# Covering a helical, half-charged, half-greasy surface on a Gemmata massiliana coil protein

## The surface and the starting binder

The surface to be covered is helical and has two characters. One stretch is crowded with charged side chains, acidic and basic in close alternation. The other is mostly nonpolar, with methionines, small residues and a proline, and a lysine set among them. It belongs to the coil containing protein of Gemmata massiliana, and the sequence shown may be a single domain of it.

Target sequence: MVEIGAIISFSEWVDQKSASINSDLSQALKAARAELESVITDREEQEAVLKEYQKLAEEAVKKDRKPMVLKMAWGAITAIVSAAECLPSLTKLGQLLHIIPKESVAS

The binder is a minibinder of 73 residues, built from three helices.

Starting binder: SEPLSPEEREEAKRRKVKRQVEVIRRLRAEGEFSDEELRREAERTLAEVLDPETAAKIVRSVMRETAEAAARN

Modelled complex:
């Protein structure tokens, strides 16, 4: 069921920011959010992680994003999510935001 | 659908605070940010679940505790 009380969907919100970010980041933001929604089944944990995720996403779309704000939100997300390093979409997002180093980038 | 007891609500709050404190410790250990920047953002974040004065007290305590633990070990 679609939430009627929501202002706009996360996907629509990201699309509104498309002038500020590239398509790789746009796609990564959407994919990681959907991934978190699918792997967290406890309602309270899901609400908590998505609240922190929104903070991460809001900073990520800023032209002058601050790394400390990103890392604080990221840390809160990963403190809730067991085995977060095993989540491919979240990992890709963290690499794009320069929170996680890219391991096998060929020189 | 059953409401949480007052004890369960307080425990949920403590878990949230504990998670945020752990993040603060990790970021400070990494040393990328000034203590002032970290303190300000950490206080803002904890104030979402605590009154601002309590949030500030906790952050100050964590910042002091982290320095003392490093010296102790």
């Amino acid at each position: 069921m679609v939430e009627i009380g929501a202002i706009i969907s996360f996907s629509e919100w990201v699309d509104q920011k498309s002038a500020s970010i590239n398509s790789d980041l746009s796609q990564a933001l959407k994919a990681a959010r959907a991934e978190l929604e699918s792997v967290i089944t406890d309602r309270e944990e899901q609400e908590a992680v998505l609240k922190e995720y929104q903070k991460l996403a809001e900073e990520a779309v800023k032209k002058d994003r601050k790394p400390m704000v990103l890392k604080m939100a990221w840390g809160a997300i990963t403190a809730i999510v067991s085995a977060a390093e095993c989540l491919p979409s979240l990992t890709k997002l963290g690499q794009l935001l320069h929170i996680i180093p890219k391991e096998s980038v060929a020189s | 659908s059953e409401p949480l007891s007052p004890e369960e609500r307080e425990e949920a709050k403590r878990r949230k605070v504990k998670r945020q404190v752990e993040v603060i410790r990790r970021l400070r250990a990494e040393g990328e940010f000034s203590d002032e920047e970290l303190r300000r953002e950490a206080e803002r974040t904890l104030a979402e679940v605590l009154d601002p004065e309590t949030a500030a007290k906790i952050v100050r305590s964590v910042m002091r505790e982290t320095a003392e633990a490093a010296a102790r070990n």

On the target, the charged stretch includes R43, E44, E47, K51, E52 and K55. The nonpolar stretch includes P67, M68, V69, M72, G75, A76, A79 and I80, with K71 among them. In the starting model, binder helix 1 lays R19, V23 and L27 along the nonpolar stretch, reaching from I80 back to K71. F33, in the loop after helix 1, rests on P67, M68 and K71, and its neighbour E32 pairs with K71. Helix 2 adds E41 beside M68 and M72, and E48 near E52 and K55.

All the structures and effects below are computational predictions, judged at the binding interface, not measurements. Whether any of these designs really binds is unknown. Each trial starts from the incumbent, the best design so far.

## Charged contacts on helices 1 and 2

Trial 1 makes one substitution, E48V, in helix 2. The modelled interface deteriorates sharply, and the starting design remains the incumbent. E48 forms a salt bridge with target K55, although it also sits near E52, which carries the same charge. With valine, the model finds no reliable placement, so no new contacts can be read. A likely reason is that an uncharged side chain cannot pair with K55.

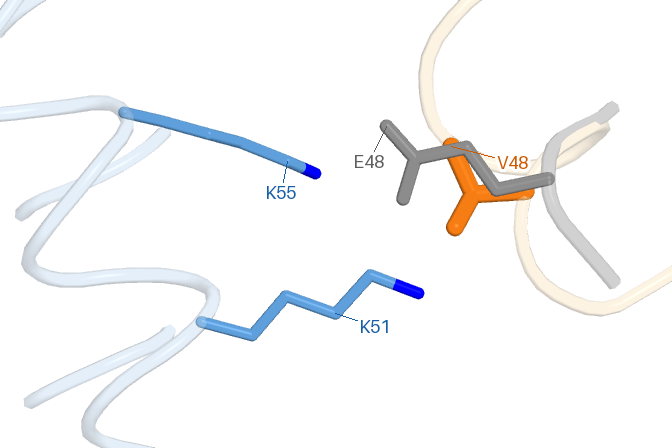
E48V near target K51 and K55, with the old side chain in gray, the new one in orange and the target's residues in blue; the variant is laid onto the earlier design's pose. In every panel, a dashed line is a polar contact in that particular model; the text counts only contacts that most of the models share.

Trial 2 substitutes R15K in helix 1. Predicted affinity increases, and the R15K design becomes the incumbent. R15 has no lasting contact with the target, while K15 forms a salt bridge with E44. Both side chains are positively charged, so charge alone does not separate them; the new pairing is the probable source of the gain.

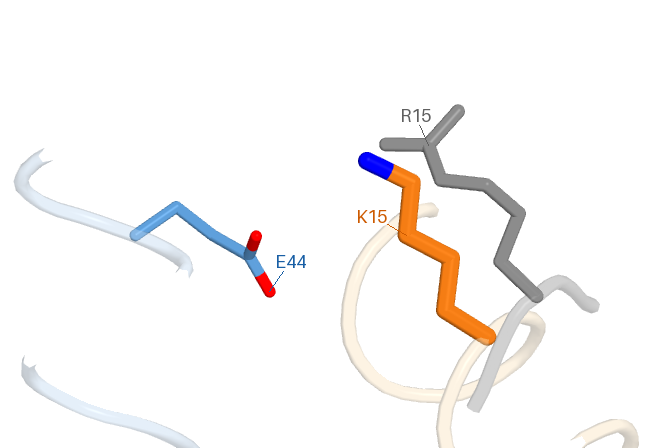
R15K beside target E44.

## The methionine patch, the tail and the loop

Trial 3 combines S1A and E2N in the N-terminal tail with E41L in helix 2. The modelled interface deteriorates, and the incumbent stays. L41 covers M68, V69 and M72, where E41 reached only the two methionines. In the tail, A1 just grazes R43, and the backbone of N2 hydrogen-bonds to it. Meanwhile K15 loses its salt bridge with E44, which may account for part of the decline. The trial does not show which substitution is responsible.

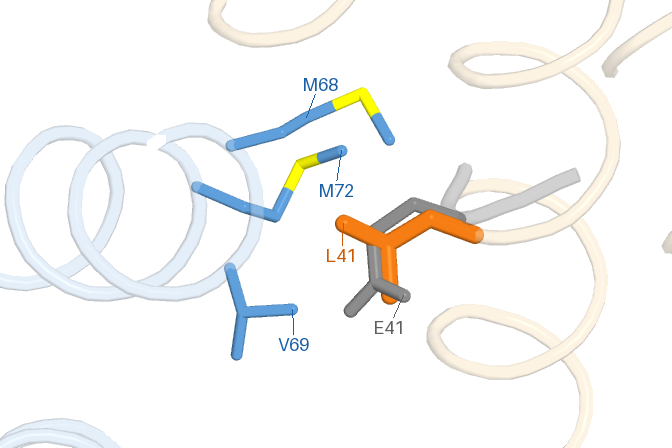
E41L against target M68, V69 and M72.

Trial 4 pairs Q20Y in helix 1 with F33K in the loop. Predicted affinity decreases greatly, and the design is set aside. Q20 only brushes E52, M72 and A76, whereas F33 makes substantial contact with P67, M68 and K71. No dependable pose emerges for the variant. Lysine at 33 would bring a positive charge towards K71, a plausible problem, but Q20Y changes at the same time and the two effects cannot be separated.

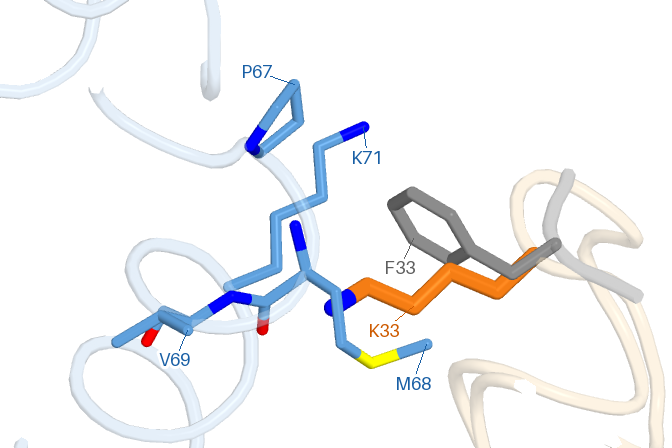
F33K near target P67, M68, V69 and K71, with the variant laid onto the earlier design's pose.

## Helix 1 along the charged edge

Trial 5 joins E22R in helix 1 to T45V in helix 2. The modelled interface improves, and both substitutions are carried forward. The contacts change little: R22 lightly touches A79, where E22 had no lasting contact, and V45 keeps the same slight touch on K55 and M72 that T45 had. Valine's nonpolar side chain may suit M72 better, but the contacts do not really explain the gain or assign it to either residue.

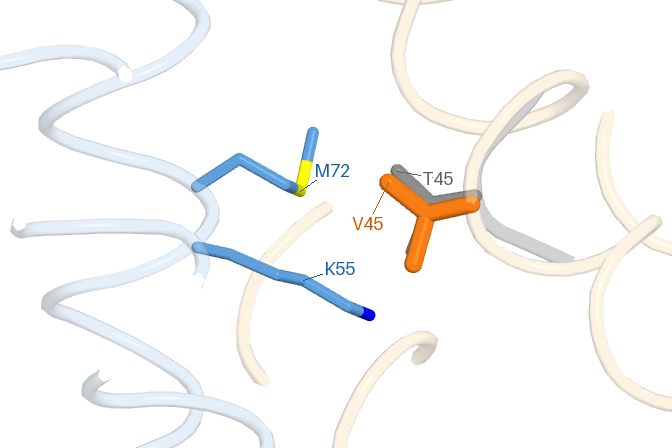
T45V beside target K55 and M72.

Trial 6 tests K16S alone, in helix 1. Predicted affinity is essentially unchanged, and the incumbent keeps its place. K16 pairs with E52 but also sits near K55, which has the same charge; S16 has no lasting contact. Elsewhere, Q20 gains a hydrogen bond to E52 and V45 settles against M72, while E41 lets go of M72. Losing both a favourable and an unfavourable charge contact may roughly balance out.

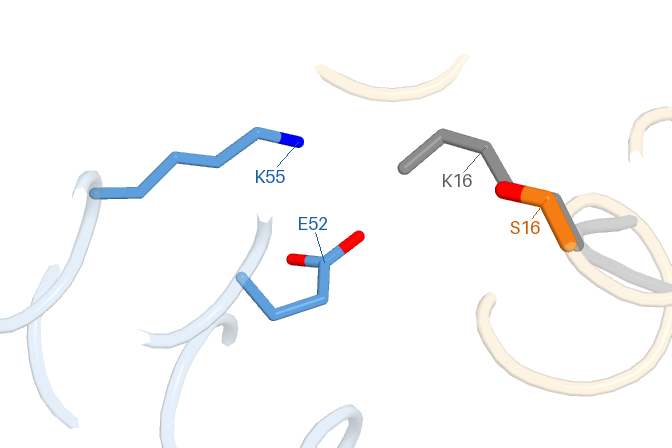
K16S near target E52 and K55.

Trial 7 brings K16S back together with Q20H in helix 1, S34P in the loop and R39Q in helix 2. The modelled interface improves, and all four substitutions enter the incumbent. H20 hydrogen-bonds to E52 and rests on A76, where Q20 only skimmed M72 and A76. Neither P34 nor Q39 has a lasting target contact, and nor did the residues they replace. E37 gains contact with M68, while E41 loses M72. Histidine can offer both a polar group and a ring, which may suit this mixed spot. K16S alone changed little, so the gain probably needs at least one of its companions, but which one is not shown.

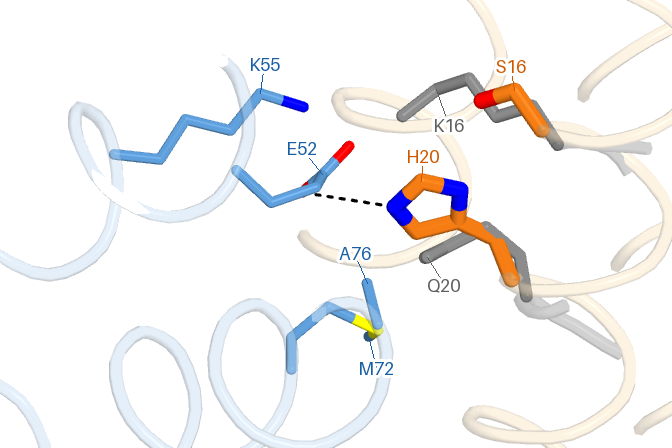
Q20H and K16S near target E52, K55, M72 and A76.

## Helix 2 and the loop over the methionines

Trial 8 combines E41L in helix 2 with S61R and T66V in helix 3. Predicted affinity increases, and this design takes over as the incumbent. E41 touches only M68 at this stage; L41 covers M68, V69 and M72. Neither helix 3 position has a lasting target contact before or after. A nonpolar leucine fits this nonpolar patch, which probably helps. Yet the same leucine made the same contacts in trial 3, where the result was a decline, so its value may depend on its companions or on the rest of the design.

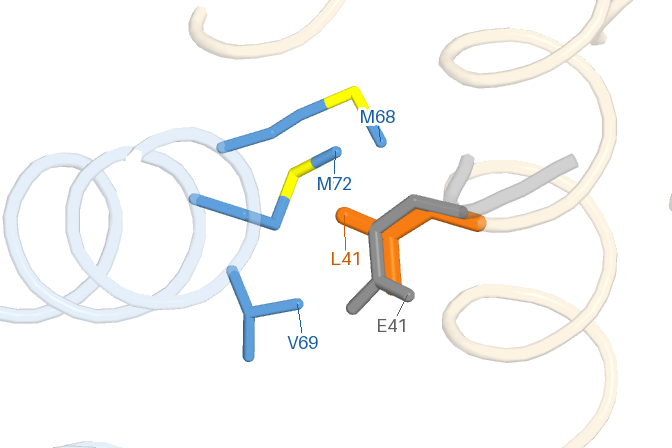
E41L against target M68, V69 and M72.

Trial 9 substitutes E2K in the tail and F33R in the loop. The modelled interface deteriorates sharply, and the incumbent is retained. K2 loses the faint touch that E2 had on R43. R33 still rests on M68 but gives up P67 and K71. Arginine replaces an aromatic ring with a positive charge close to K71, which probably hurts, though E2K may contribute.

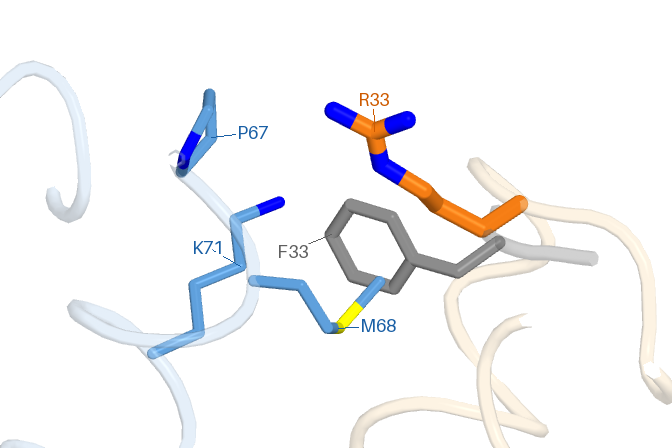
F33R near target P67, M68 and K71.

Trial 10 makes four substitutions: L4F in the tail, V23T in helix 1, and E37R and L38I in helix 2. Predicted affinity decreases, and none of them is kept. F4 spreads over R43, E44 and E47, where L4 met only E44. T23 stays against M72 and G75, and its side chain hydrogen-bonds to the backbone of G75 and A76. R37 holds on to M68, but I38 merely grazes it. The weaker contact at 38 may matter; the contacts gained elsewhere leave the decline only partly explained.

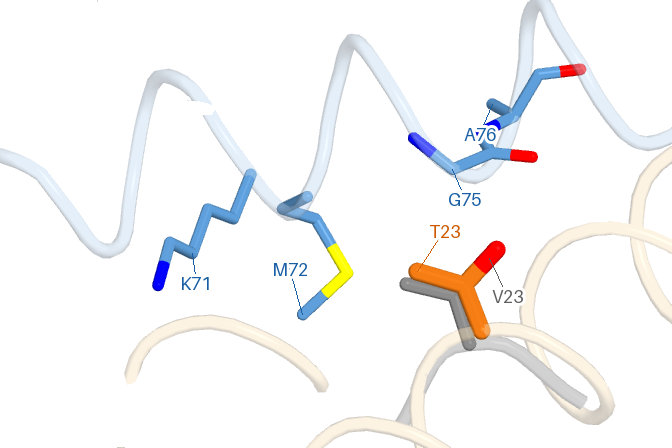
V23T near target K71, M72, G75 and A76.

Trial 11 combines S1I in the tail, F33D in the loop and V45A in helix 2. The modelled interface deteriorates sharply, and the incumbent is unchanged. D33 forms a salt bridge with K71 and keeps M68, but loses P67. I1 gains a slight touch on R43, and A45 no longer reaches K55 or M72. The new charge pairing evidently does not make up for the overall losses, perhaps because a small acidic side chain covers less nonpolar surface than phenylalanine. The other two substitutions could also play a part.

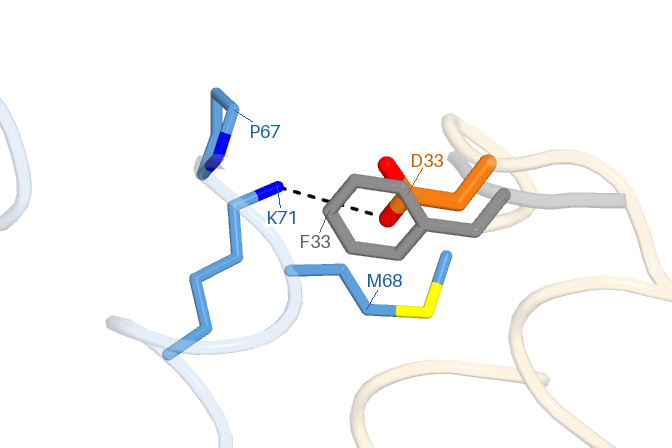
F33D near target P67, M68 and K71.

Trial 12 joins E8Q in helix 1 to L38K and L41I in helix 2. Predicted affinity falls a long way, and the incumbent survives. E8 pairs with R43, L38 rests on M68, and L41 covers M68, V69 and M72. The variant yields no trustworthy pose. Glutamine removes the charge that faces R43, and lysine puts one beside a methionine; either could be costly, and the trial cannot rank them or L41I.

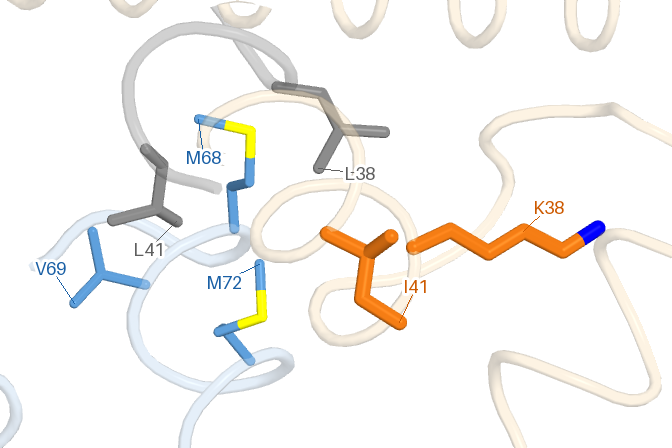
L41I and L38K near target M68, V69 and M72, with the variant laid onto the earlier design's pose.

## Helix 1 from the charged stretch to the small residues

Trial 13 substitutes K15R and H20L, both in helix 1. The modelled interface deteriorates sharply, and the substitutions are dropped. The binder also takes up a different pose, so contacts are hard to compare one by one. R15 loses the light touch that K15 had on E44, and L20 rests on A79 instead of meeting E52 and A76. Leucine cannot replace histidine's hydrogen bond to E52, a probable but not isolated cause.

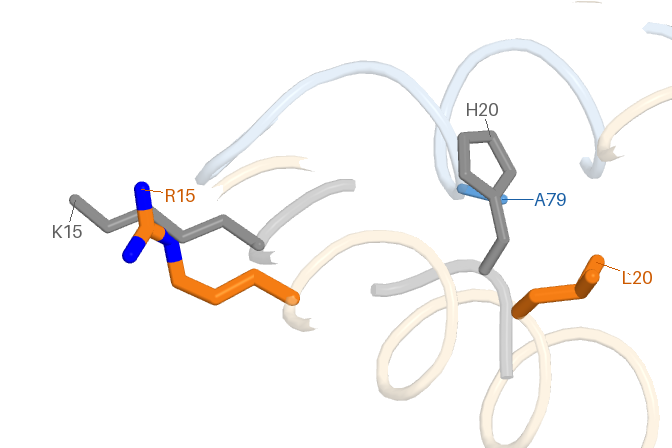
H20L and K15R near target A79, with the old binder laid onto the new pose.

Trial 14 changes one residue, L4N, in the tail. Predicted affinity is about the same, so the incumbent stays. L4 rests on E44; N4 only brushes E47, and A12 in helix 1 also loses its contact with E44. The absence of a penalty suggests that these contacts add little, perhaps because a nonpolar side chain gains little from a charged neighbour.

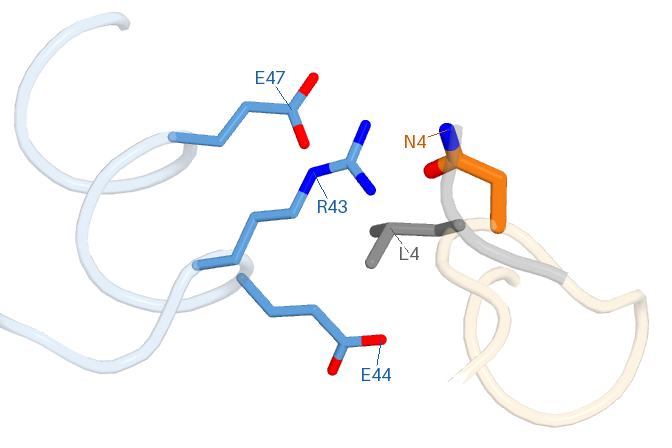
L4N near target R43, E44 and E47.

Trial 15 pairs E8R with V23K, both in helix 1. The modelled interface deteriorates sharply, and the incumbent holds. E8 forms a salt bridge with R43, and V23 sits against M72 and G75. The model gives no firm placement for the variant. Arginine at 8 would set like charges against each other, and lysine at 23 would bring a charge to a nonpolar spot. Both are plausible faults, and they are not separated here.

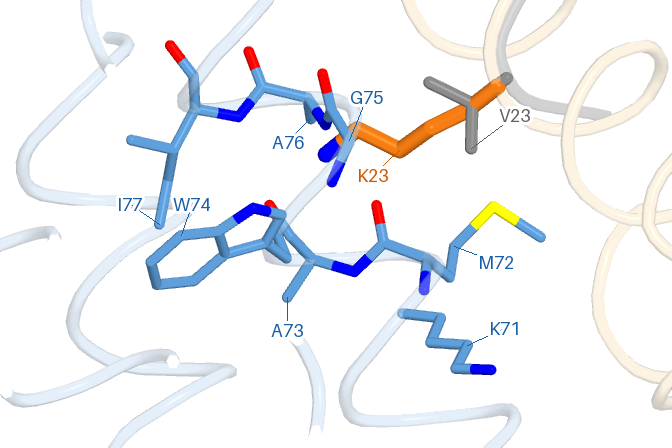
V23K near target residues K71 to I77, with the variant laid onto the earlier design's pose.

Trial 16 combines V23I in helix 1, E32Y in the loop, and E37D and L41I in helix 2. Predicted affinity decreases greatly, and the incumbent remains. V23 sits against M72 and G75, E32 pairs with K71, E37 lies on M68, and L41 spans M68, V69 and M72. Once more no reliable pose results. Tyrosine lacks the negative charge that pairs with K71, which may be one cause, but three other contact residues change with it.

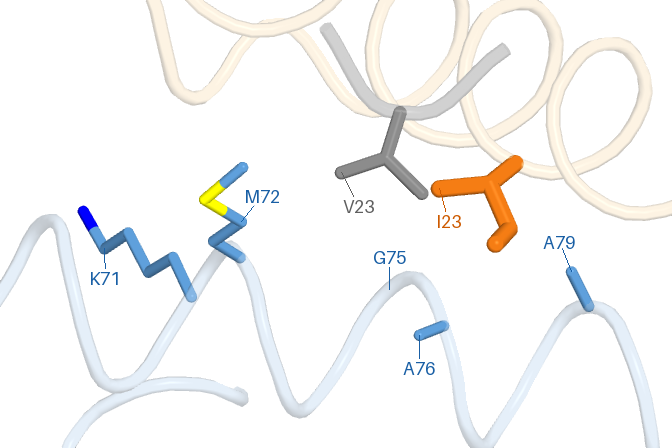
V23I near target K71, M72, G75, A76 and A79.

## The best design as a whole

The best design is the one from trial 8. It carries R15K, E22R, T45V, K16S, Q20H, S34P, R39Q, E41L, S61R and T66V, and its modelled interface is far better than that of the start.

Best binder: SEPLSPEEREEAKRKSVKRHVRVIRRLRAEGEFPDEELQRLAERVLAEVLDPETAAKIVRRVMREVAEAAARN

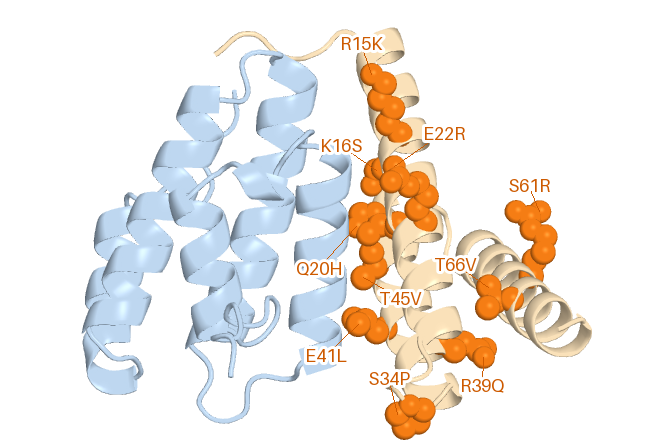
The whole complex, with the target in pale blue, the binder in pale orange and the side chains that differ from the start shown as orange spheres.

## What this target wants from a binder

The predictions favor a nonpolar core framed by well-placed charges. At the core, F33 covers P67, M68 and K71. Lysine, arginine and aspartate there all accompany large losses, so a large aromatic side chain is the safer choice, although every one of those trials changed something else too. V23 suits the tight area by M72 and G75; threonine, lysine and isoleucine all appear in declining designs, again never alone. L38 and L41 serve the methionines. Leucine at 41 is part of the best design, but its benefit depends on context, and isoleucine there appears only in failing combinations.

Around that core, acidic residues answer the target's basic ones: E8 for R43, E32 for K71 and E48 for K55. The case for E48 is the clearest, because its loss was tested alone. At 15, lysine is favored over arginine by a single-substitution trial. Position 20 sits between E52 and A76, where histidine looks better than tyrosine or leucine, though its credit is shared.

Some positions are forgiving. K16S and L4N each change little alone, so the tail and that part of helix 1 offer room to adjust. R19, I24 and L27 also touch the nonpolar stretch but were never varied, so their importance is open.

The predictions advise against placing positive charge near R43 or K71, putting charge against the methionines, or trading F33's bulk for a new salt bridge. They also show that added contacts do not guarantee a better interface. Substitutions at the core are best tested one at a time.